# Designing a minibinder against an ArsR family regulator

The chemical problem at this site is how to cover a greasy surface that is interspersed with charges. The target, an ArsR family transcriptional regulator from Chloroflexota, presents leucines and aromatic rings among arginines, lysine and acidic residues, mostly on helices. Every effect on binding described here comes from computed structures, not from laboratory measurement.

Target sequence: MSEGNPQINRVLDALGNQVRRDILLMLREGPMPVGTIATHFSISRPAISKHLRILQEADLVGYNINGTSNVFYLKPAGFRDLRVYLDLFWDDALAHFKRFAEGNRHLEP

Starting binder sequence: DDDDDDDDFDKDAVELFIDIFSLLIAVYNPELGKAAKSQAQEALKTAKTKSELARRLKKIFDEYYEAIE

Here is the predicted structure of the unmutated complex.
């Protein structure tokens, strides 16, 4: 990892997986419990929870405890950092996505 | 240099880039996100070089970035 902005690398890595992007698209419509999120995918609930942890560590989602379940929601701050990065560093951003796409083949669900 | 890099494997990387950028727009406005994705995918299909594609994608996303202010 370079000495640059580790937060943006964390964001780009989090967004390199299709399941995680699909989760974010669902959360756009409002907060959603982890159990509800998991019903939209064919992978296990522990795997969905792992994806949500990755998104949380990238500051793209947060959660509140609501009764029996964690309810996840989008955090605009993580997307603002991505927006600023893409606006300022377009050529570097495209190279990063190419690198992540090639590496994404090896990512686990 | 350019001919090898302008071929098929860039399609997956560009699809990822399009998906991420359109998601960023869709966070603010779902219909603009859909429109940006559609225009970016058209550019992917019709651009003849990687440099042309990069310029067209930047123009598309700058336009939608301005639209969501």
């Amino acid at each position: 990892m370079s000495e640059g902005n580790p937060q943006i690398n964390r964001v780009l890595d989090a967004l390199g997986n299709q399941v995680r992007r699909d989760i974010l698209l669902m959360l756009r419509e409002g907060p959603m419990p982890v159990g509800t999120i998991a019903t939209h995918f064919s992978i296990s609930r522990p795997a969905i929870s792992k994806h949500l942890r990755i998104l949380q560590e990238a500051d793209l989602v947060g959660y509140n405890i609501n009764g029996t379940s964690n309810v996840f929601y989008l955090k605009p701050a993580g997307f603002r950092d991505l927006r600023v990065y893409l606006d300022l560093f377009w050529d570097d951003a495209l190279a990063h996505f190419k690198r992540f796409a090639e590496g994404n083949r090896h990512l686990e669900p | 240099d350019d001919d090898d890099d302008d071929d098929d494997f860039d399609k997956d990387a560009v699809e990822l880039f399009i998906d991420i950028f359109s998601l960023l727009i869709a966070v603010y406005n779902p219909e603009l996100g859909k429109a940006a994705k559609s225009q970016a995918q058209e550019a992917l299909k019709t651009a003849k070089t990687k440099s042309e594609l990069a310029r067209r994608l930047k123009k598309i996303f700058d336009e939608y970035y301005e639209a969501i202010e």

The 69-residue binder starts with F17, I20, F21, L23, L24 and V27 of helix 1 against the target's nonpolar residues, while L57, K58 and F61 of helix 3 meet target W90. Each design is made from, and compared with, the best so far, called the incumbent. All substitutions are in the binder.

## A13→T

If A13→T is introduced, predicted binding is essentially unchanged. In helix 1, the alanine touches target K98, and the larger threonine also reaches F97 and A101. There is evidently room for it, but the added contact brings no clear benefit, and the starting design remains the incumbent.

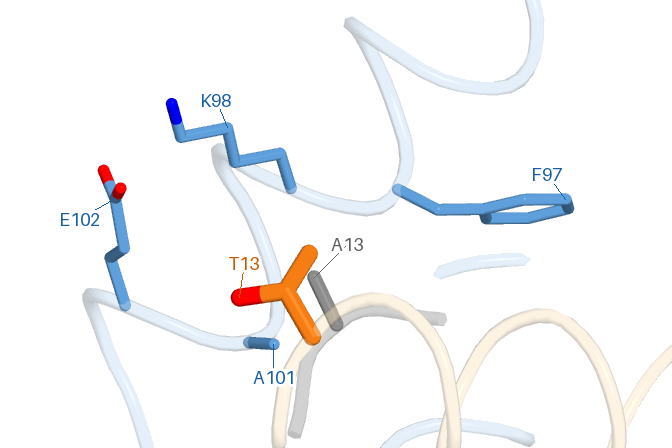
A13→T beside target F97, K98 and A101, with the old side chain gray, the new one orange and target residues blue. In every panel, a dashed line is a polar contact in that particular model; a bond that most other predictions lack is treated as absent in the text.

## L16→V

In the model, L16→V leaves the binder about as sticky toward the target as before. This helix 1 leucine spans target G16, R21 and A101, whereas the shorter valine lies against F97 and A101. One nonpolar contact appears to stand in for another. The incumbent keeps L16.

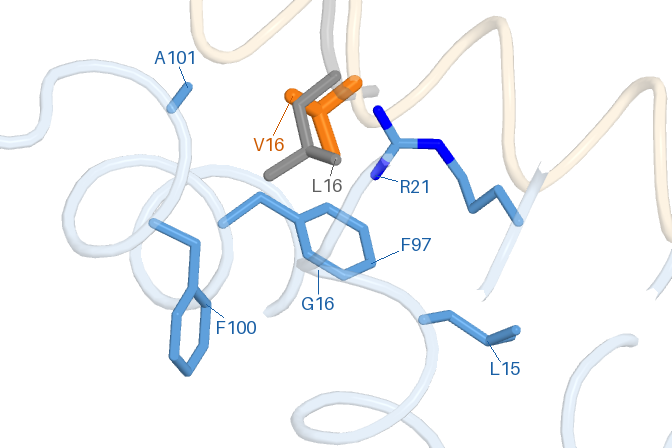
L16→V among target G16, R21, F97 and A101.

## D5→P and L57→I

Assuming the binder acquires D5→P and L57→I, the complex is predicted to be about as stable as before. Near the start of helix 1, D5 only grazes target K98, and proline makes no lasting contact. In helix 3, isoleucine meets target W90 just as leucine does. Little changes at the interface, and neither substitution is kept.

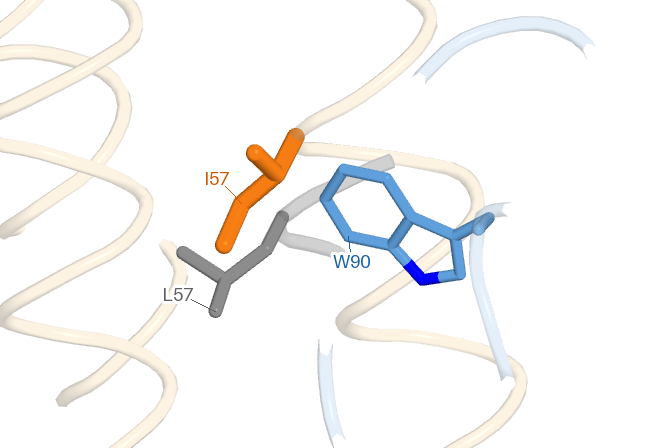
L57→I next to target W90.

## A54→K

Predicted binding after A54→K is stronger. The helix 3 alanine hardly reaches target W90, but lysine lies against the ring and forms a salt bridge with target D91. Its hydrocarbon stem and charged tip probably suit this pairing of an aromatic with an acid. The design becomes the incumbent, even though binder D12 loses its salt bridge to target R105.

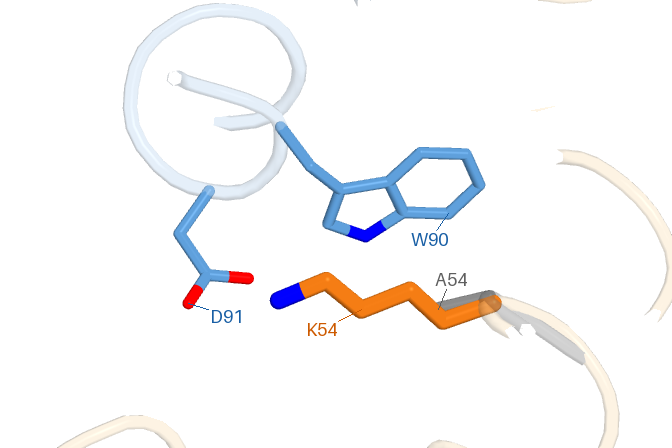
A54→K with target W90 and D91, the old binder laid onto the new pose.

## L16→E, K58→Y and D62→N

If L16→E, K58→Y and D62→N are introduced, the forecast is impaired binding. In the incumbent, L16 touches target G16, F97 and F100, while in helix 3 K58 pairs with target D87, and D62 pairs with R83 despite lying near the like-charged D87.

The variant cannot be placed reliably on the target, so its contacts are unknown. Putting an acid against aromatic rings and removing charge partners could both be costly, but their effects cannot be separated. The incumbent stands.

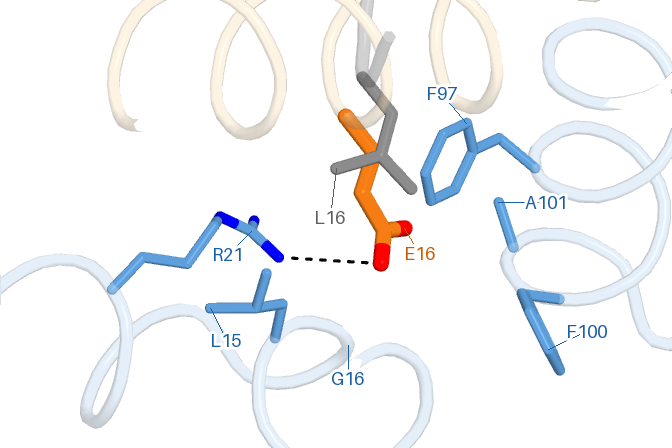
L16→E near target G16, F97 and F100.

## Y65→K and E69→Q

Together, Y65→K and E69→Q make the modelled binder stickier toward the target. Y65 in helix 3 rests against target R83, and lysine instead lies along D87 and forms a salt bridge with it. At the binder's tail, E69 has no lasting contact, whereas glutamine reaches R83.

A positive charge near target D87 plausibly helps, especially with binder D62 close by, though either substitution could be responsible. Both enter the incumbent.

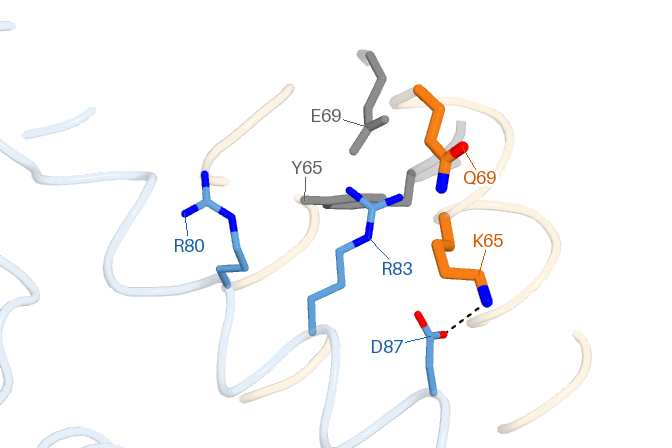
Y65→K and E69→Q near target R80, R83 and D87.

## A26→M

With A26→M, the complex is expected to be about as stable as before. This helix 1 alanine only brushes target L25 and R28. Methionine settles against L25, and a backbone hydrogen bond to R28 appears, while binder D12's regained salt bridge to target R105 drops out. The exchange yields no clear gain, so A26 stays.

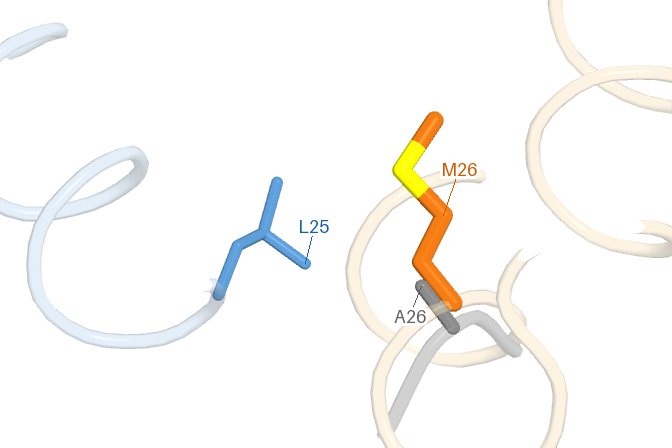
A26→M beside target L25.

## I20→H, F21→Y and L24→Q

Predicted binding after I20→H, F21→Y and L24→Q is far weaker. All three sit on the nonpolar face of helix 1, where I20 meets target L15, L82 and F97, F21 meets W90, and L24 meets F79 and R83.

No dependable bound arrangement emerges. Each replacement brings a polar group into a largely greasy area, where it would probably shed water without finding a hydrogen-bond partner. The blame cannot be divided among them, and all are discarded.

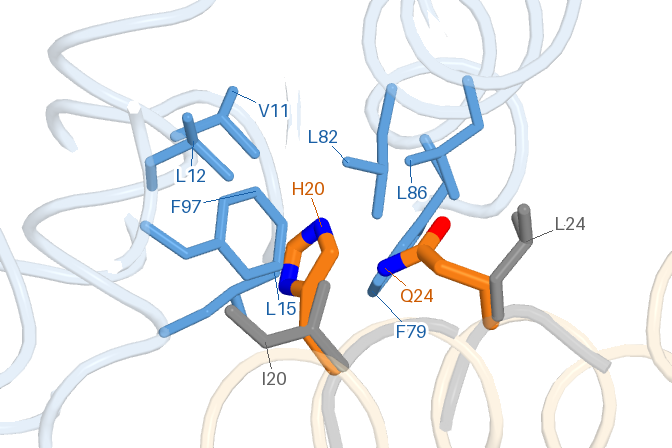
I20→H and L24→Q near target L15, F79, L82 and F97, the variant laid onto the earlier design's pose.

## V27→I

If V27→I is introduced, the prediction is little or no change in binding. Late in helix 1, valine and isoleucine both touch target L74, P76 and F79. The patch accepts an extra carbon without apparently rewarding it, and the incumbent retains valine.

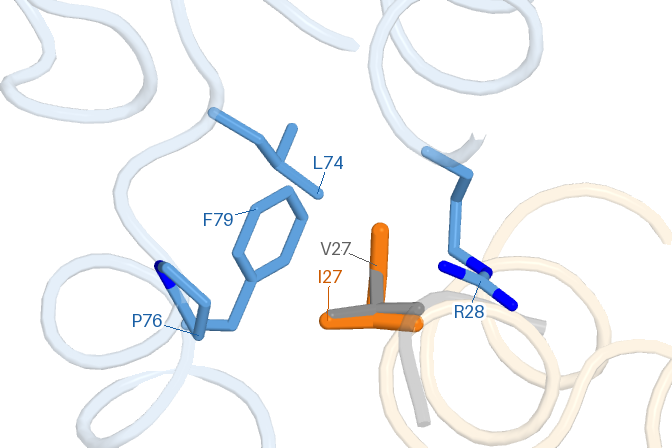
V27→I against target L74, P76 and F79.

## D8→N, A13→G and L23→T

D8→N, A13→G and L23→T render the binder stickier toward the target in the model. All lie in helix 1. D8 has no steady partner, and asparagine just grazes target N104. Glycine gives up alanine's contact with target K98 and only skims F97. L23 touches target R21, L24, L25 and F79, of which threonine keeps R21.

Elsewhere, binder A26 gains a backbone hydrogen bond to target R28, and K65 reaches R83. Still, the contacts do not readily explain the gain, since the substituted positions touch less overall. All three are carried forward, with none credited individually.

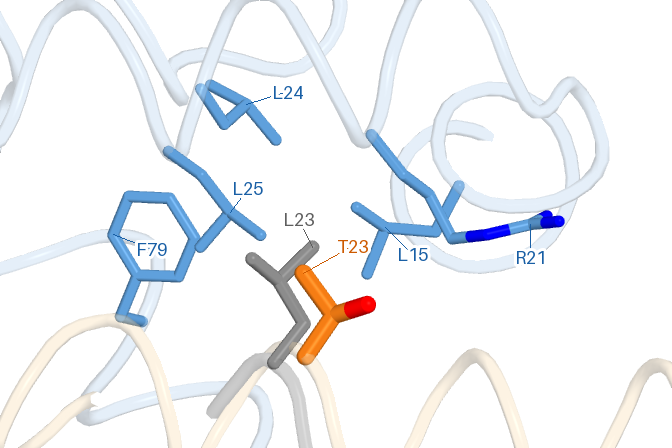
L23→T near target R21, L24, L25 and F79.

## K58→R

Assuming the binder acquires K58→R, the computed complex is about as stable as before. Both side chains lie against target W90 from helix 3, and arginine adds a salt bridge to D87 and a hydrogen bond to its backbone. Binder K65 already pairs with that acid, which may limit the value of another partner. K58 remains.

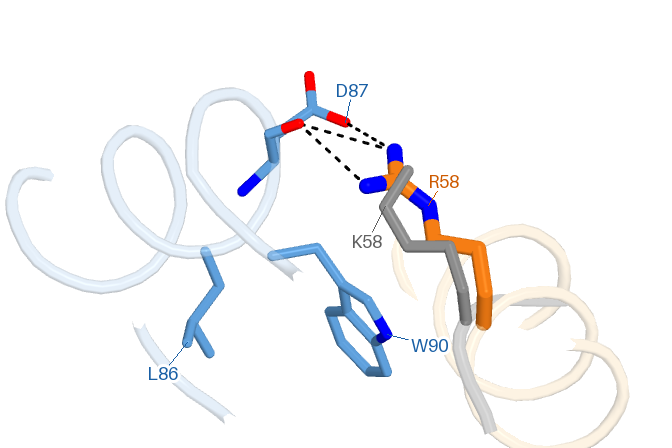
K58→R beside target D87 and W90.

## D10→I, L57→P and K65→W

Binding after D10→I, L57→P and K65→W is predicted to be far weaker. D10 in helix 1 touches target F100 and L57 grazes W90, but neither replacement holds a contact. Tryptophan at 65 keeps target R83 while forfeiting the salt bridge to D87.

The binder shifts on the target, and its F17 loses target A93 and L94. Proline may distort helix 3, and the lost charge pair may add to the cost, though neither is isolated. The incumbent is unchanged.

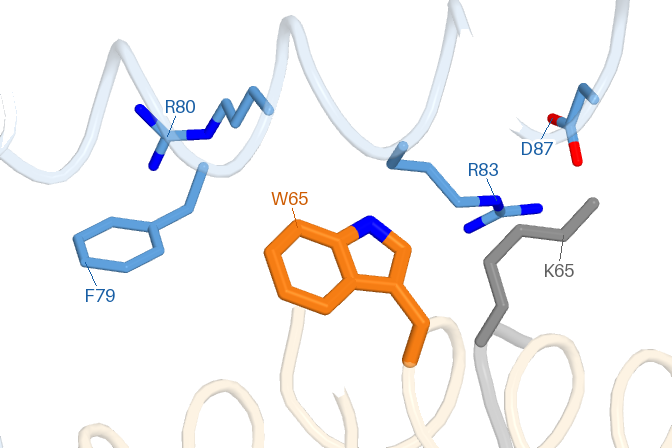
K65→W near target R83 and D87.

## K50→R

If K50→R is introduced, predicted binding stays about the same. This helix 3 lysine has no lasting contact, and arginine only just reaches target K98. The position seems too peripheral for a swap between positive residues to matter, and the substitution is set aside.

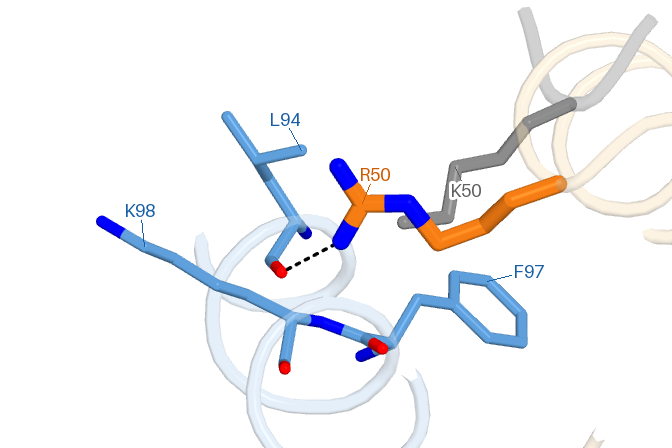
K50→R near target L94, F97 and K98.

## L16→Y and F21→I

L16→Y and F21→I leave the modelled binder much less sticky toward the target. In helix 1, L16 touches target G16 and F97, whereas tyrosine lies against F100 and A101. F21 meets target W90, and isoleucine loses that contact.

Valine is tolerated at 16, so a bulky, polar-tipped ring may fit poorly there. The loss of aromatic contact at 21 is also a plausible cause. Neither substitution is adopted.

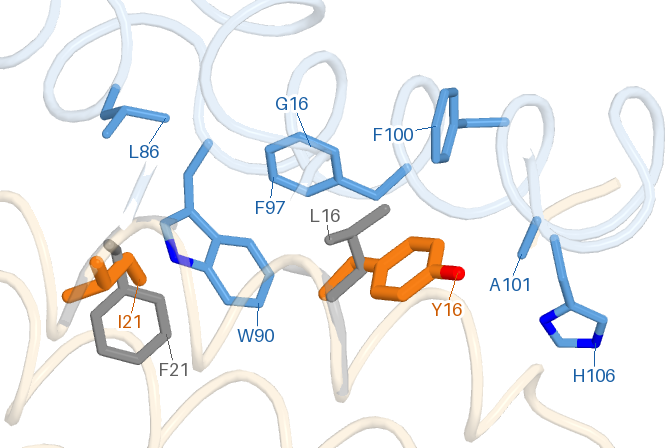
L16→Y and F21→I among target W90, F97, F100 and A101.

## F17→Y, A26→P and Q69→N

Should the binder acquire F17→Y, A26→P and Q69→N, the complex is predicted to be far less stable. F17 sits in helix 1, surrounded by target L86, W90, A93, L94 and F97. The A26 backbone hydrogen-bonds to target R28, and the terminal Q69 brushes R83.

The variant's placement is too uncertain to yield contacts. A hydroxyl buried in the greasy pocket or a proline disrupting helix 1 could each explain the result, while the tail seems a less likely cause. The incumbent stands.

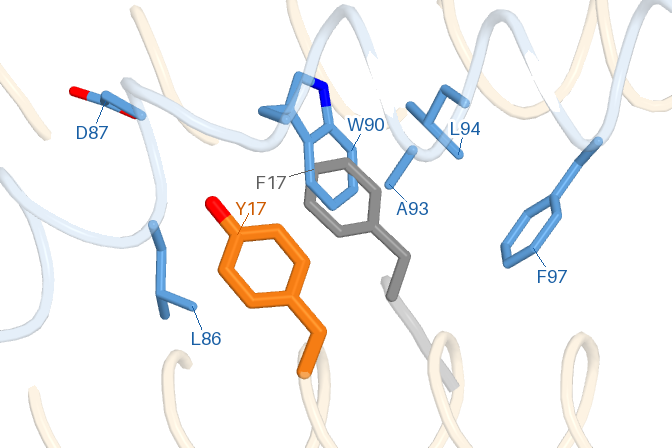
F17→Y surrounded by target L86, W90, A93, L94 and F97.

## D10→F

Predicted binding after D10→F is stronger. Early in helix 1, aspartate touches target F100, whereas phenylalanine lies against K98. A flat ring can cover a lysine's hydrocarbon stem and interact favorably with its charge, which may account for the gain. Binder D6 also forms a salt bridge with K98, although this puts it near target E102. The design becomes the incumbent.

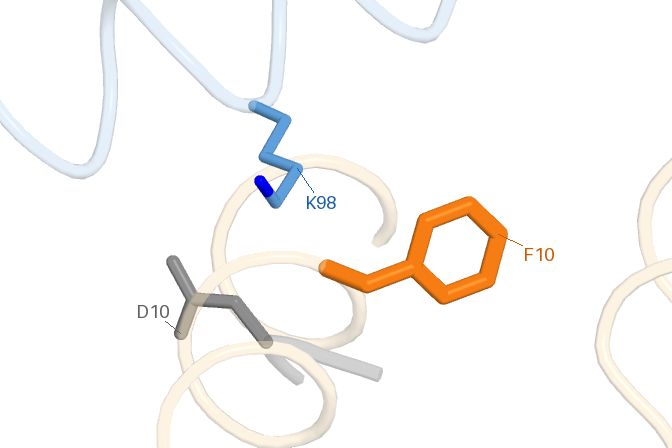
D10→F beside target K98, the old binder laid onto the new pose.

## F10→L

If F10→L is introduced, the predicted result is impaired binding. Leucine only grazes target K98, and binder D6 loses its salt bridge to that residue. Contacts gained elsewhere, including binder F21 with target W90, do not compensate. This suggests that the ring provides something that hydrophobicity alone does not, consistent with the earlier isoleucine finding no steady contact here. F10 is retained.

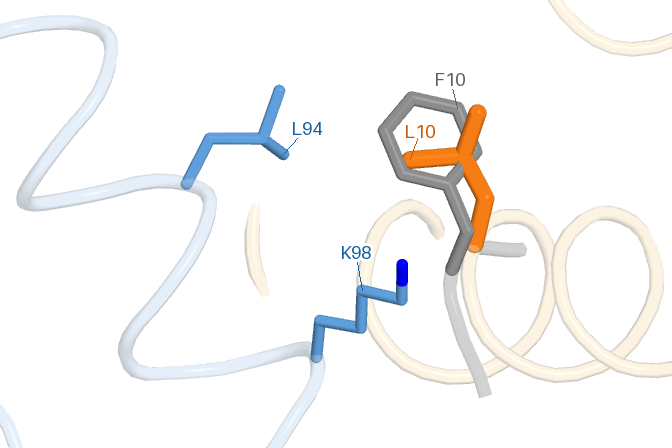
F10→L near target L94 and K98.

## The resulting design and the target's preferences

The best design combines D8→N, D10→F, A13→G, L23→T, A54→K, Y65→K and E69→Q. It is predicted to bind far better than the starting design, with a confidently modelled interface.

Final binder sequence: DDDDDDDNFFKDGVELFIDIFSTLIAVYNPELGKAAKSQAQEALKTAKTKSELKRRLKKIFDEYKEAIQ

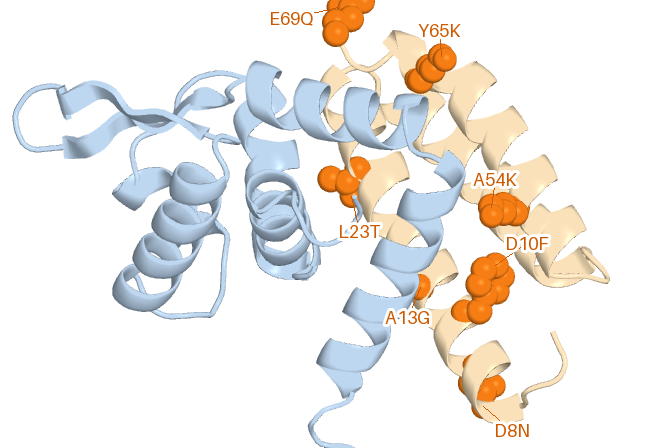
The whole final complex, with the target pale blue, the binder pale orange and side chains that differ from the start shown as orange spheres.

The predictions favor a nonpolar face on helix 1. Binder F17 meets target L86, W90 and F97, I20 meets L15 and F97, and L24 and V27 cover F79. Position 16 suits a modest aliphatic side chain near target F97. Phenylalanine is the safer choice at 21, although it has no steady target contact in the final model. From helix 3, binder L57, K58 and F61 gather around target W90.

Around this core, the best-supported additions are lysine at 54, paired with target D91, and phenylalanine at 10, against target K98, since each improves predicted binding on its own. Lysine at 65, paired with target D87, is also favored, but its gain is shared with Q69, just as N8, G13 and T23 are supported only as a group.

The predictions argue against polar groups on the nonpolar face, prolines within the contacting stretches of helix, and removing the binder's partners for target D87, although these warnings all come from combined substitutions. Simply enlarging the side chain at 13, 26, 27, 50 or 58 brings no clear predicted benefit, even where it adds contacts.